Antibody Fv substitutions against the Dhc3 carrier domain

The target is the carrier domain of the highly reducing polyketide synthase Dhc3 from Alternaria cinerariae.

Target sequence: EAVSIITDALVHKTAEILLMPVSEVDPSRPMYRYGVDSLVALEVRNWIARELQANMALLEILTAVPMREFAEKIAEKS

Starting Fv, numbered sequentially along each chain: VH: QVQLVQSGAEVKKPGASVKVSCETSGYTFSRSAISWVRQAPGHGLEWMGWINVRSGLTNYAQKLQGRVTMTTDTSTSTAYMELRSLRSDDTAVYYCARGEPGRSYAAYWGQGTLVTVSS VL: DIQMTQSPSSVSASVGDRVTITCRASQGILNFLAWFQHKPGKAPKLLIYAADNLESGVPSRFSGSGSGTDFTLTISSLQPEDFATYYCQQRHSLSLTFGQGTRLEIK

The predicted pose of the binder on its target:
């Protein structure tokens, strides 16, 4: 479903941004727990807008848990 | 071994401009944000602004709006900070800094550039 | 802008002492806080990121704690090289403000 696809994209983007194995990304953990801050969140927001066609606030990105619920919000707004 | 190497010290008169360079190596330049921080004698660290290399997006400290411009040149992996209409209280050591990929917390710093503004 | 207030402004301590420095944000910043060490003539050095994560290469005597508005840097047993000025910086907003600094001096 669209939510599962978006969740997988978020996991892979997180892994890409952090230069870590996809298997080490915990989708139940918010991005700020990996050390993502507002500047990195801005890159994620721009990627979401461009590739997933949704406009998300920086705080929503930083605090989103679990990634599946965040993916639901992205799907609603695209 | 991320390295940030800044241009040399400058002496300027009030009203002039200064442009400090920050050449980076060791990680992909286009996937980073570069922050600029200064410290005037007897004062603490002051954040000036940042530039996202890939998008060109910038954000400047409110007190510097209208006087500062931050740019990058990806062909030379160099960031620039230009401060215009210099005043004596702009005398400071200017630093560039960047983080690890995915973390913009400033783990890597240039050596600093002293800019002296005197009549 | 989010204001960061450090205390104390200075600390006088001896080698071997335990030192605690605090940083208070004017609004909630989750864990988006960094601690830096700054010595005259050198670039600042990142010690702690995301409130409690020790940066690679930083001695384990340094630790950070806190979330929301109140944050603490602790040095468990001071060494001669730890005498410096310490700054917190918030990264919750896009305007990355520093605290005013805490100078740690030899007693």
């Amino acid at each position: 479903e669209a939510v599962s696809i978006i969740t997988d994209a978020l996991v892979h983007k997180t892994a890409e941004i952090l230069l870590m194995p996809v298997s080490e990304v915990d989708p139940s953990r918010p991005m700020y727990r990996y050390g993502v801050d507002s500047l990195v969140a801005l890159e994620v927001r721009n990627w979401i807008a461009r590739e997933l066609q949704a406009n998300m606030a920086l705080l929503e990105i930083l605090t989103a848990v679990p990634m599946r619920e965040f993916a639901e919000k992205i799907a609603e707004k695209s | 071994q991320v390295q940030l190497v800044q241009s040399g010290a400058e002496v300027k008169k009030p009203g002039a401009s200064v442009k400090v360079s920050c050449e980076t190596s060791g990680y992909t330049f286009s996937r980073s944000a570069i922050s600029w921080v200064r410290q005037a004698p007897g004062h603490g660290l002051e954040w000036m602004g940042w530039i996202n290399v890939r998008s060109g997006l910038t954000n400047y400290a409110q007190k510097l709006q209208g006087r500062v411009t931050m740019t990058t040149d990806t062909s030379t992996s160099t960031a620039y900070m230009e401060l215009r209409s210099l005043r004596s209280d702009d005398t400071a050591v200017y630093y560039c800094a960047r983080g690890e990929p995915g973390r913009s917390y400033a783990a890597y710093w240039g050596q600093g550039t002293l800019v002296t503004v005197s009549s | 802008d989010i204001q960061m207030t450090q205390s104390p402004s200075s600390v006088s301590a001896s080698v071997g002492d335990r030192v605690t420095i605090t940083c208070r944000a004017s609004q909630g910043i989750l864990n988006f806080l960094a601690w830096f060490q700054h010595k005259p003539g050198k670039a600042p050095k990142l010690l702690i990121y995301a409130a409690d994560n020790l940066e690679s290469g930083v001695p384990s005597r340094f630790s950070g704690s806190g979330s929301g508005t109140d944050f603490t840097l602790t040095i468990s047993s001071l060494q001669p090289e730890d005498f410096a000025t310490y700054y917190c910086q918030q990264r919750h907003s896009l305007s990355l403000t520093f605290g005013q600094g805490t100078r740690l001096e030899i007693k």

All structures and effects on binding described here come from computation, and none has been measured.

The first mutant, light H92L in CDR-L3, is predicted to boost binding. Histidine only grazes target S38 and L59, and leucine keeps those marginal contacts while also reaching target L62. A nonpolar side chain plausibly suits the edge of this pair of helical leucines better than a polar ring does. H92L is carried into the parent sequence.

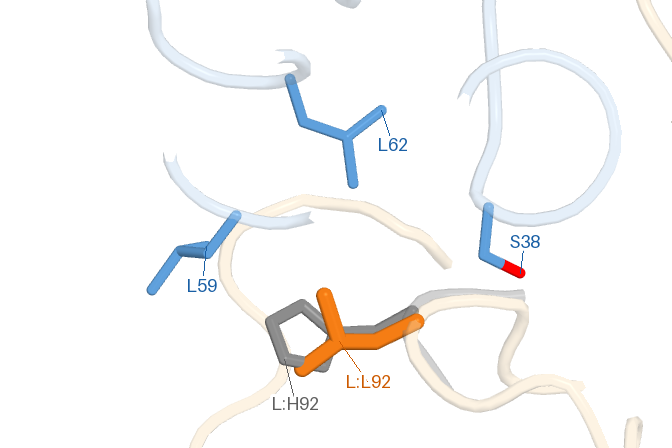
Light H92L near target S38, L59 and L62, with the old side chain in gray, the new one in orange and target residues in blue. The close-ups each come from a single predicted structure, whose polar contacts are dashed; only those that persist from model to model count as bonds in the text.

With light L92P, predicted affinity decreases sharply. The light contacts of leucine with target S38, L59 and L62 give way to a complex that cannot be modelled with confidence. Proline may distort a stretch of CDR-L3 where both neighbors, light R91 and S93, make backbone hydrogen bonds with target S38. Leucine stays.

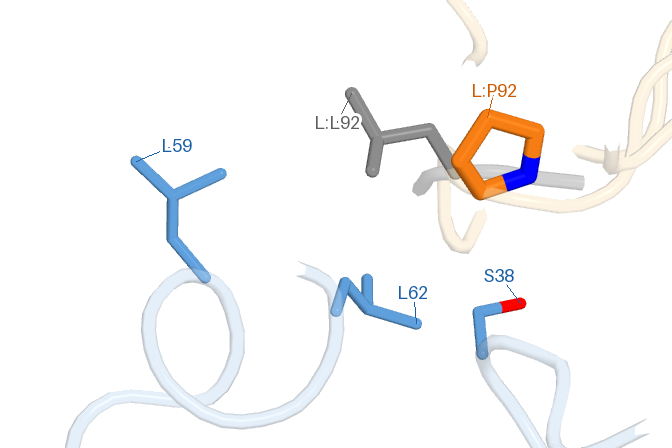
Light L92P with target S38, L59 and L62.

Heavy Y27L, in CDR-H1, is predicted to be neutral. Neither side chain makes a consistent contact with the target, so the interface has little to gain or lose here. The parent sequence keeps tyrosine.

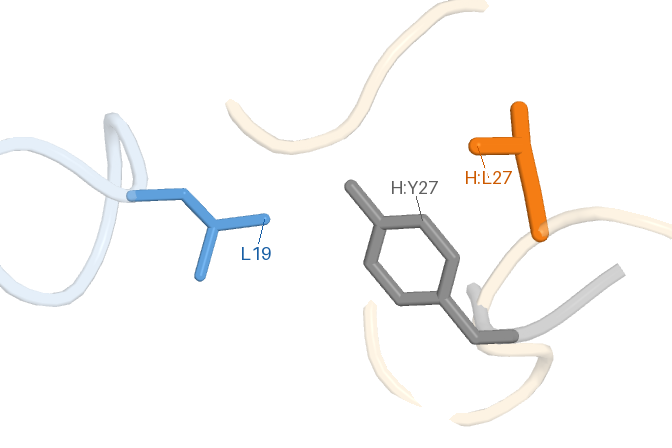
Heavy Y27L with target L19.

Light L92M is inferior to the parent sequence by the score. Methionine still brushes target S38 and L59 but no longer reaches L62, and a new hydrogen bond from heavy R31 to the backbone of target E16 does not make up the difference. Being nonpolar is apparently not enough at this position, where the branched shape of leucine may fit better than a flexible chain.

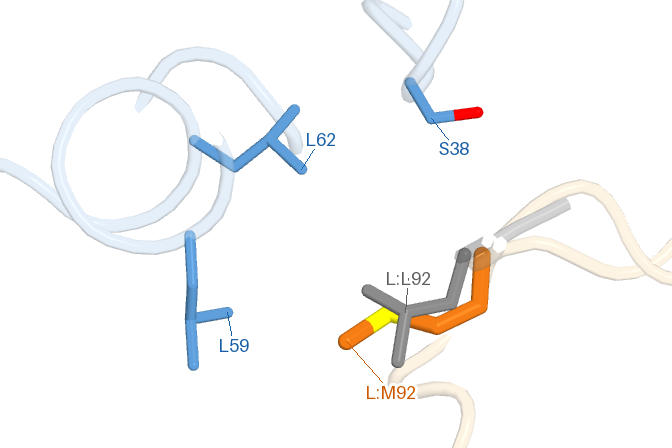
Light L92M with target S38, L59 and L62.

Heavy N52D, in CDR-H2, leaves predicted affinity about where it was. Asparagine hydrogen bonds to target E43, whereas aspartate, which shares the charge of that glutamate, has no stable target contact. Meanwhile heavy A33 comes to rest against target L39. Either the hydrogen bond is worth little or the new packing offsets its loss, and the substitution is not kept.

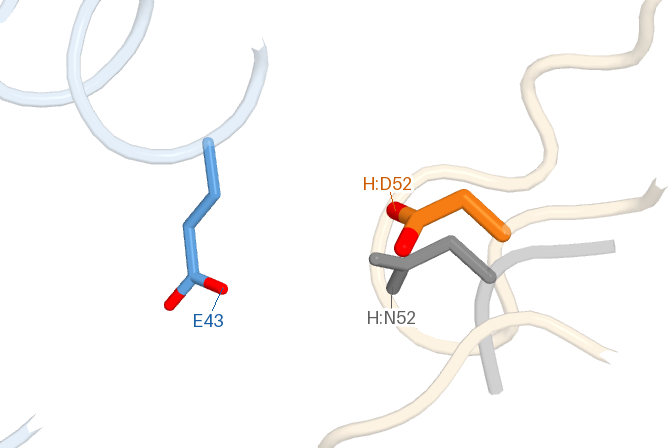
Heavy N52D with target E43.

The calculation strongly disfavors heavy S104D in CDR-H3. Serine lies against target L39, and in the starting design it also hydrogen bonds to target D37. The mutant yields no reliable binding arrangement, so its contacts are unknown. A likely difficulty is that it places a carboxylate between a hydrophobic side chain and another negative charge. Serine is retained.

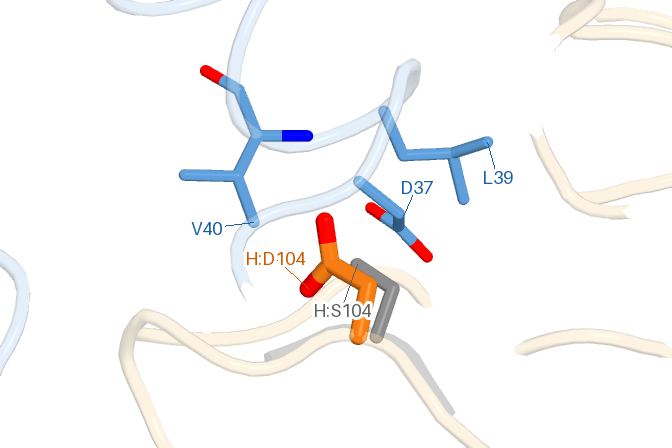
Heavy S104D, laid onto the pose of the parent sequence, with target D37, L39 and V40.

Heavy G102M, also in CDR-H3, is predicted to be neutral. Glycine makes a backbone-to-backbone hydrogen bond with target I17, which methionine exchanges for packing against target L18. Heavy R54 also loses its proximity to the like-charged target K13. These changes seem to balance out, and the parent sequence is unchanged.

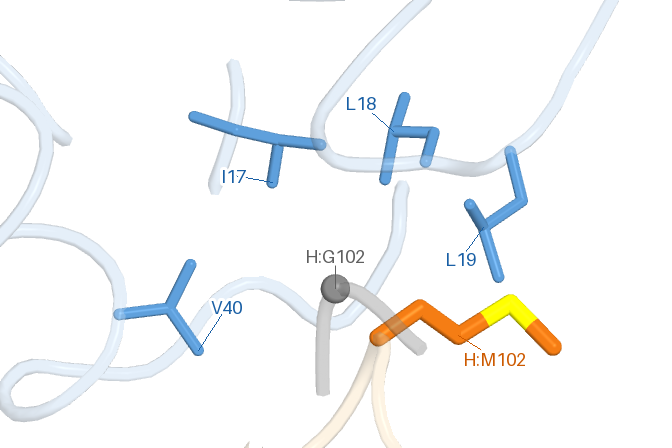
Heavy G102M with target I17, L18, L19 and V40.

Heavy G102R is likewise level with the parent sequence by the score. In place of the glycine bond to target I17, arginine packs against target L18 and hydrogen bonds to its backbone. Elsewhere, light L30 gains contact with target Y32 while heavy R103 loses contact with target G35. The site evidently has room for a long side chain, but length brings no net predicted gain, and glycine remains.

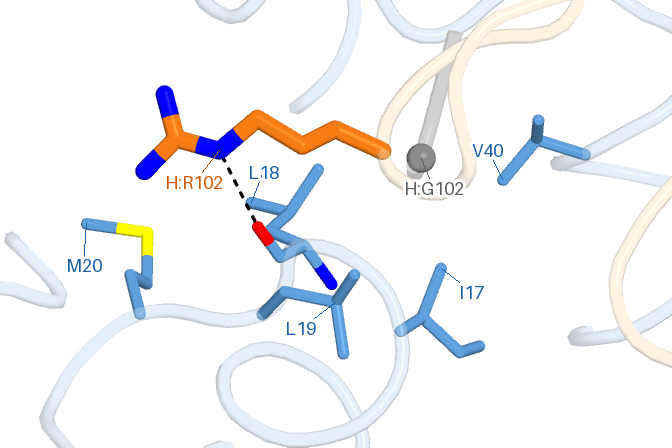
Heavy G102R with target I17, L18, L19, M20 and V40.

For light S93E in CDR-L3, predicted affinity hardly moves. The parent serine has a backbone hydrogen bond with target S38, while glutamate makes only slight contact there. That bond appears dispensable on its own, but the substitution offers no reason to adopt it.

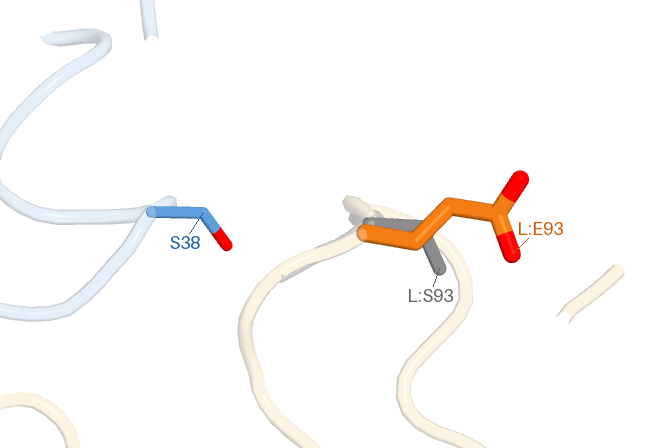
Light S93E with target S38.

Heavy Y105F, in CDR-H3, is predicted to diminish binding. Tyrosine packs against the target loop at G35 and D37, and with phenylalanine the model no longer places the Fv confidently. The two differ only by a hydroxyl, which may suit this polar surface or help support CDR-H3, although the contacts do not show which. Tyrosine is kept.

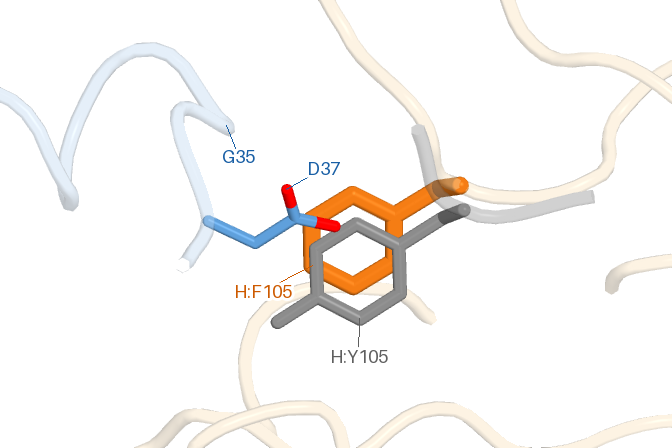
Heavy Y105F with target G35 and D37.

The calculation is indifferent to heavy W50F in CDR-H2. Phenylalanine covers target L39 and L42 as tryptophan does, and heavy R54 picks up a salt bridge with target E16. Either aromatic ring seems adequate for these two helical leucines. The parent sequence continues with tryptophan.

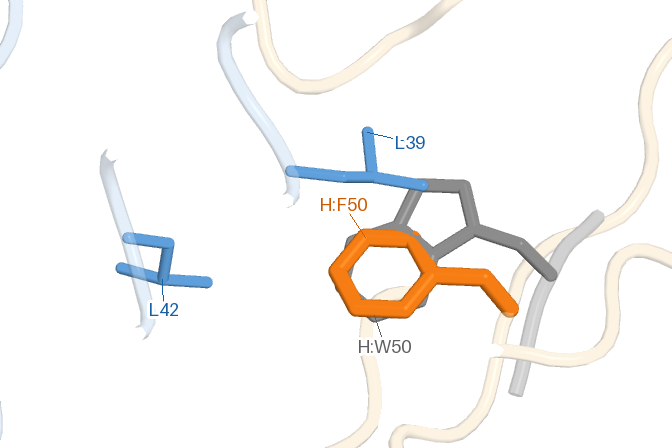
Heavy W50F with target L39 and L42.

With light F32L in CDR-L1, predicted affinity increases greatly. Phenylalanine packs against target Y32, D37 and L62. Leucine keeps the contacts with D37 and L62 and gives up Y32, while nearby light L30 now packs against both target Y32 and T63. Heavy R103 loses its contact with target G35. The smaller side chain may let CDR-L1 settle more closely on the target, so that two leucines share a surface the ring fitted less well. F32L joins H92L in the parent sequence.

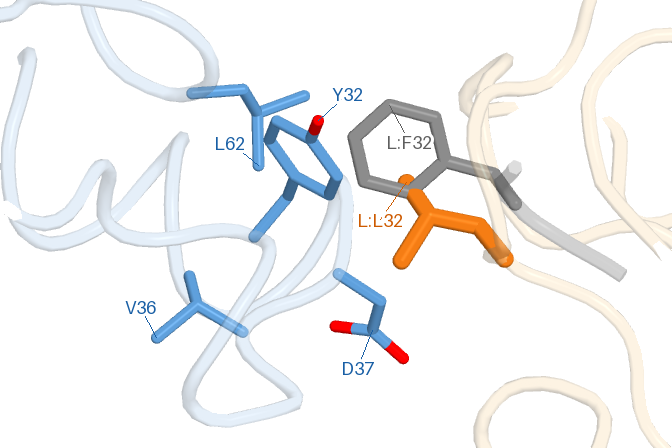
Light F32L with target Y32, V36, D37 and L62.

Light R91Y, in CDR-L3, is predicted to be highly deleterious. Arginine packs against target D37, forms a salt bridge with it and makes two hydrogen bonds involving the backbone with target S38. Tyrosine preserves the packing and one of those bonds, but loses the salt bridge and the backbone-to-backbone bond. Light L96 also comes away from target L39, and a new backbone hydrogen bond from heavy S104 to target D37 is not enough to compensate. The likeliest reading is that D37 needs a positive partner in this interface, and arginine stays.

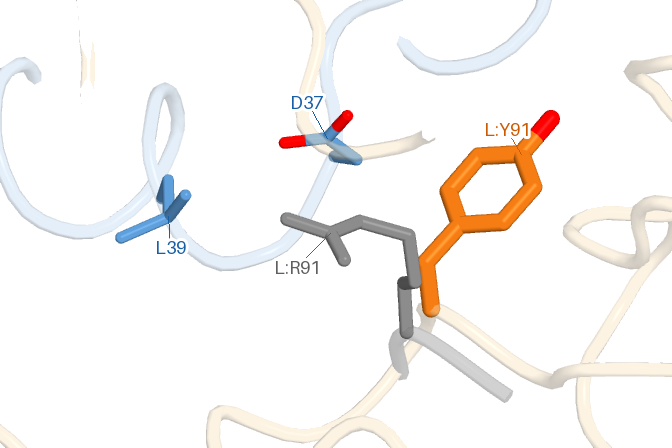
Light R91Y with target D37 and L39.

Light L96F, further along CDR-L3, is neither favored nor disfavored by the calculation. Phenylalanine packs against target L39 just as leucine does, but light L94 loses its own contact with that residue. The larger ring may simply redistribute the packing around L39, and it is not carried forward.

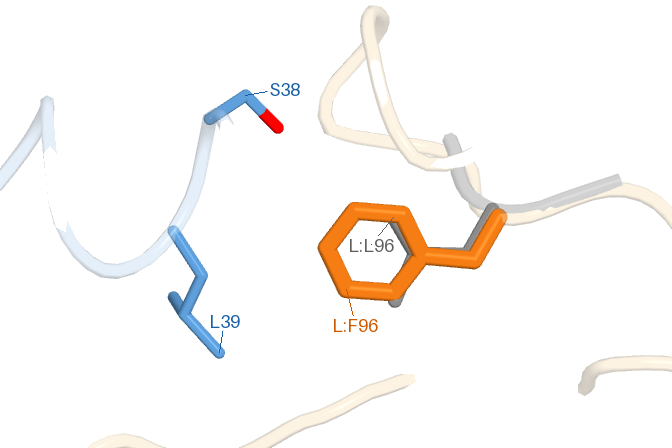
Light L96F with target S38 and L39.

Heavy N52K is predicted to be neutral. In the current parent sequence, asparagine is only just in contact with target E43. Lysine forms a salt bridge with E43, packs against target L39 and hydrogen bonds to its backbone. Heavy A33 also gains contact with L39, but light L94 and L96 both lose theirs, which may cancel the benefit. Since aspartate was neutral too, charge at this position seems to matter little. Asparagine is retained.

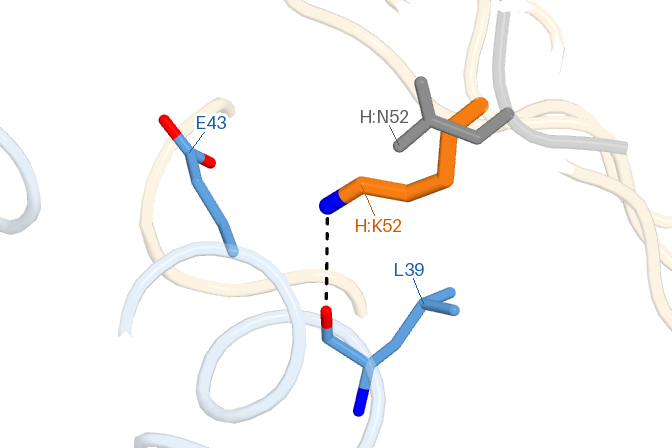
Heavy N52K with target L39 and E43.

Heavy G102P is superior to the parent sequence by the score. Glycine now makes only glancing contact with target I17, L18 and V40, whereas proline packs against target L18 and L19, where a helix gives way to a loop. Methionine and arginine also reached L18 without a predicted gain, though in an earlier parent sequence. The advantage of proline may therefore lie in its added contact with L19 or in stiffening CDR-H3. The substitution is kept.

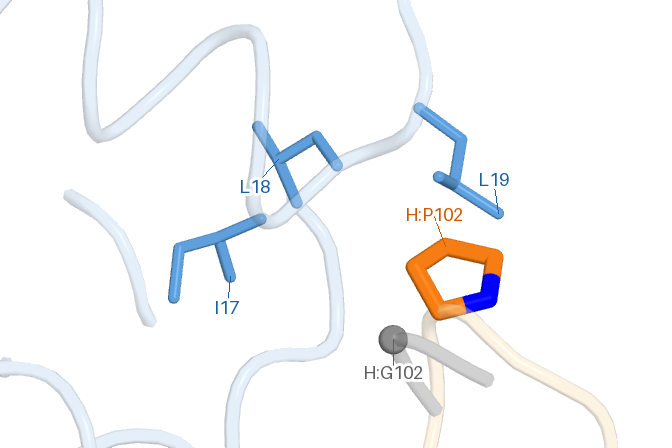
Heavy G102P with target I17, L18 and L19.

The best design overall combines light H92L, light F32L and heavy G102P. It is far superior to the starting Fv by the score, and its interface is modelled with confidence.

Final sequence: VH: QVQLVQSGAEVKKPGASVKVSCETSGYTFSRSAISWVRQAPGHGLEWMGWINVRSGLTNYAQKLQGRVTMTTDTSTSTAYMELRSLRSDDTAVYYCARGEPPRSYAAYWGQGTLVTVSS VL: DIQMTQSPSSVSASVGDRVTITCRASQGILNLLAWFQHKPGKAPKLLIYAADNLESGVPSRFSGSGSGTDFTLTISSLQPEDFATYYCQQRLSLSLTFGQGTRLEIK

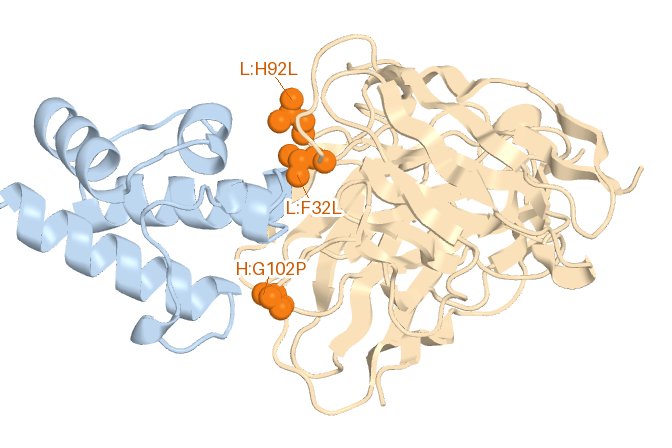
The final complex, with the target in pale blue, the Fv in pale orange and the side chains that differ from the start as orange spheres.

The predictions favor a binder that meets target D37 and S38 with polar groups and covers the surrounding leucines with well-fitted nonpolar ones. Light R91 appears central, pairing its charge with D37 and its backbone with S38. Next to it in the interface, the calculation prefers a small, uncharged serine at heavy 104, which hydrogen bonds to D37 and packs against L39. It also prefers tyrosine to phenylalanine at heavy 105, even though that residue is not among the final design's main contacts.

Target L39 and L42 are covered by an aromatic ring at heavy 50, either tryptophan or phenylalanine, together with heavy L57 and light L94 and L96. The predicted gains come around this core: leucine at light 32 and light 92 near target L62, with light L30 against target Y32 and T63, and proline at heavy 102 against target L18 and L19. Heavy N52 and R54 engage target E43 in the final design, but changing the charge at heavy 52 brings no predicted benefit.

The calculation argues against an acid at heavy 104, proline or methionine at light 92, a return to phenylalanine at light 32, and giving up the arginine at light 91 or the hydroxyl at heavy 105. Longer side chains that gain contacts while others are lost tend to leave predicted affinity unchanged.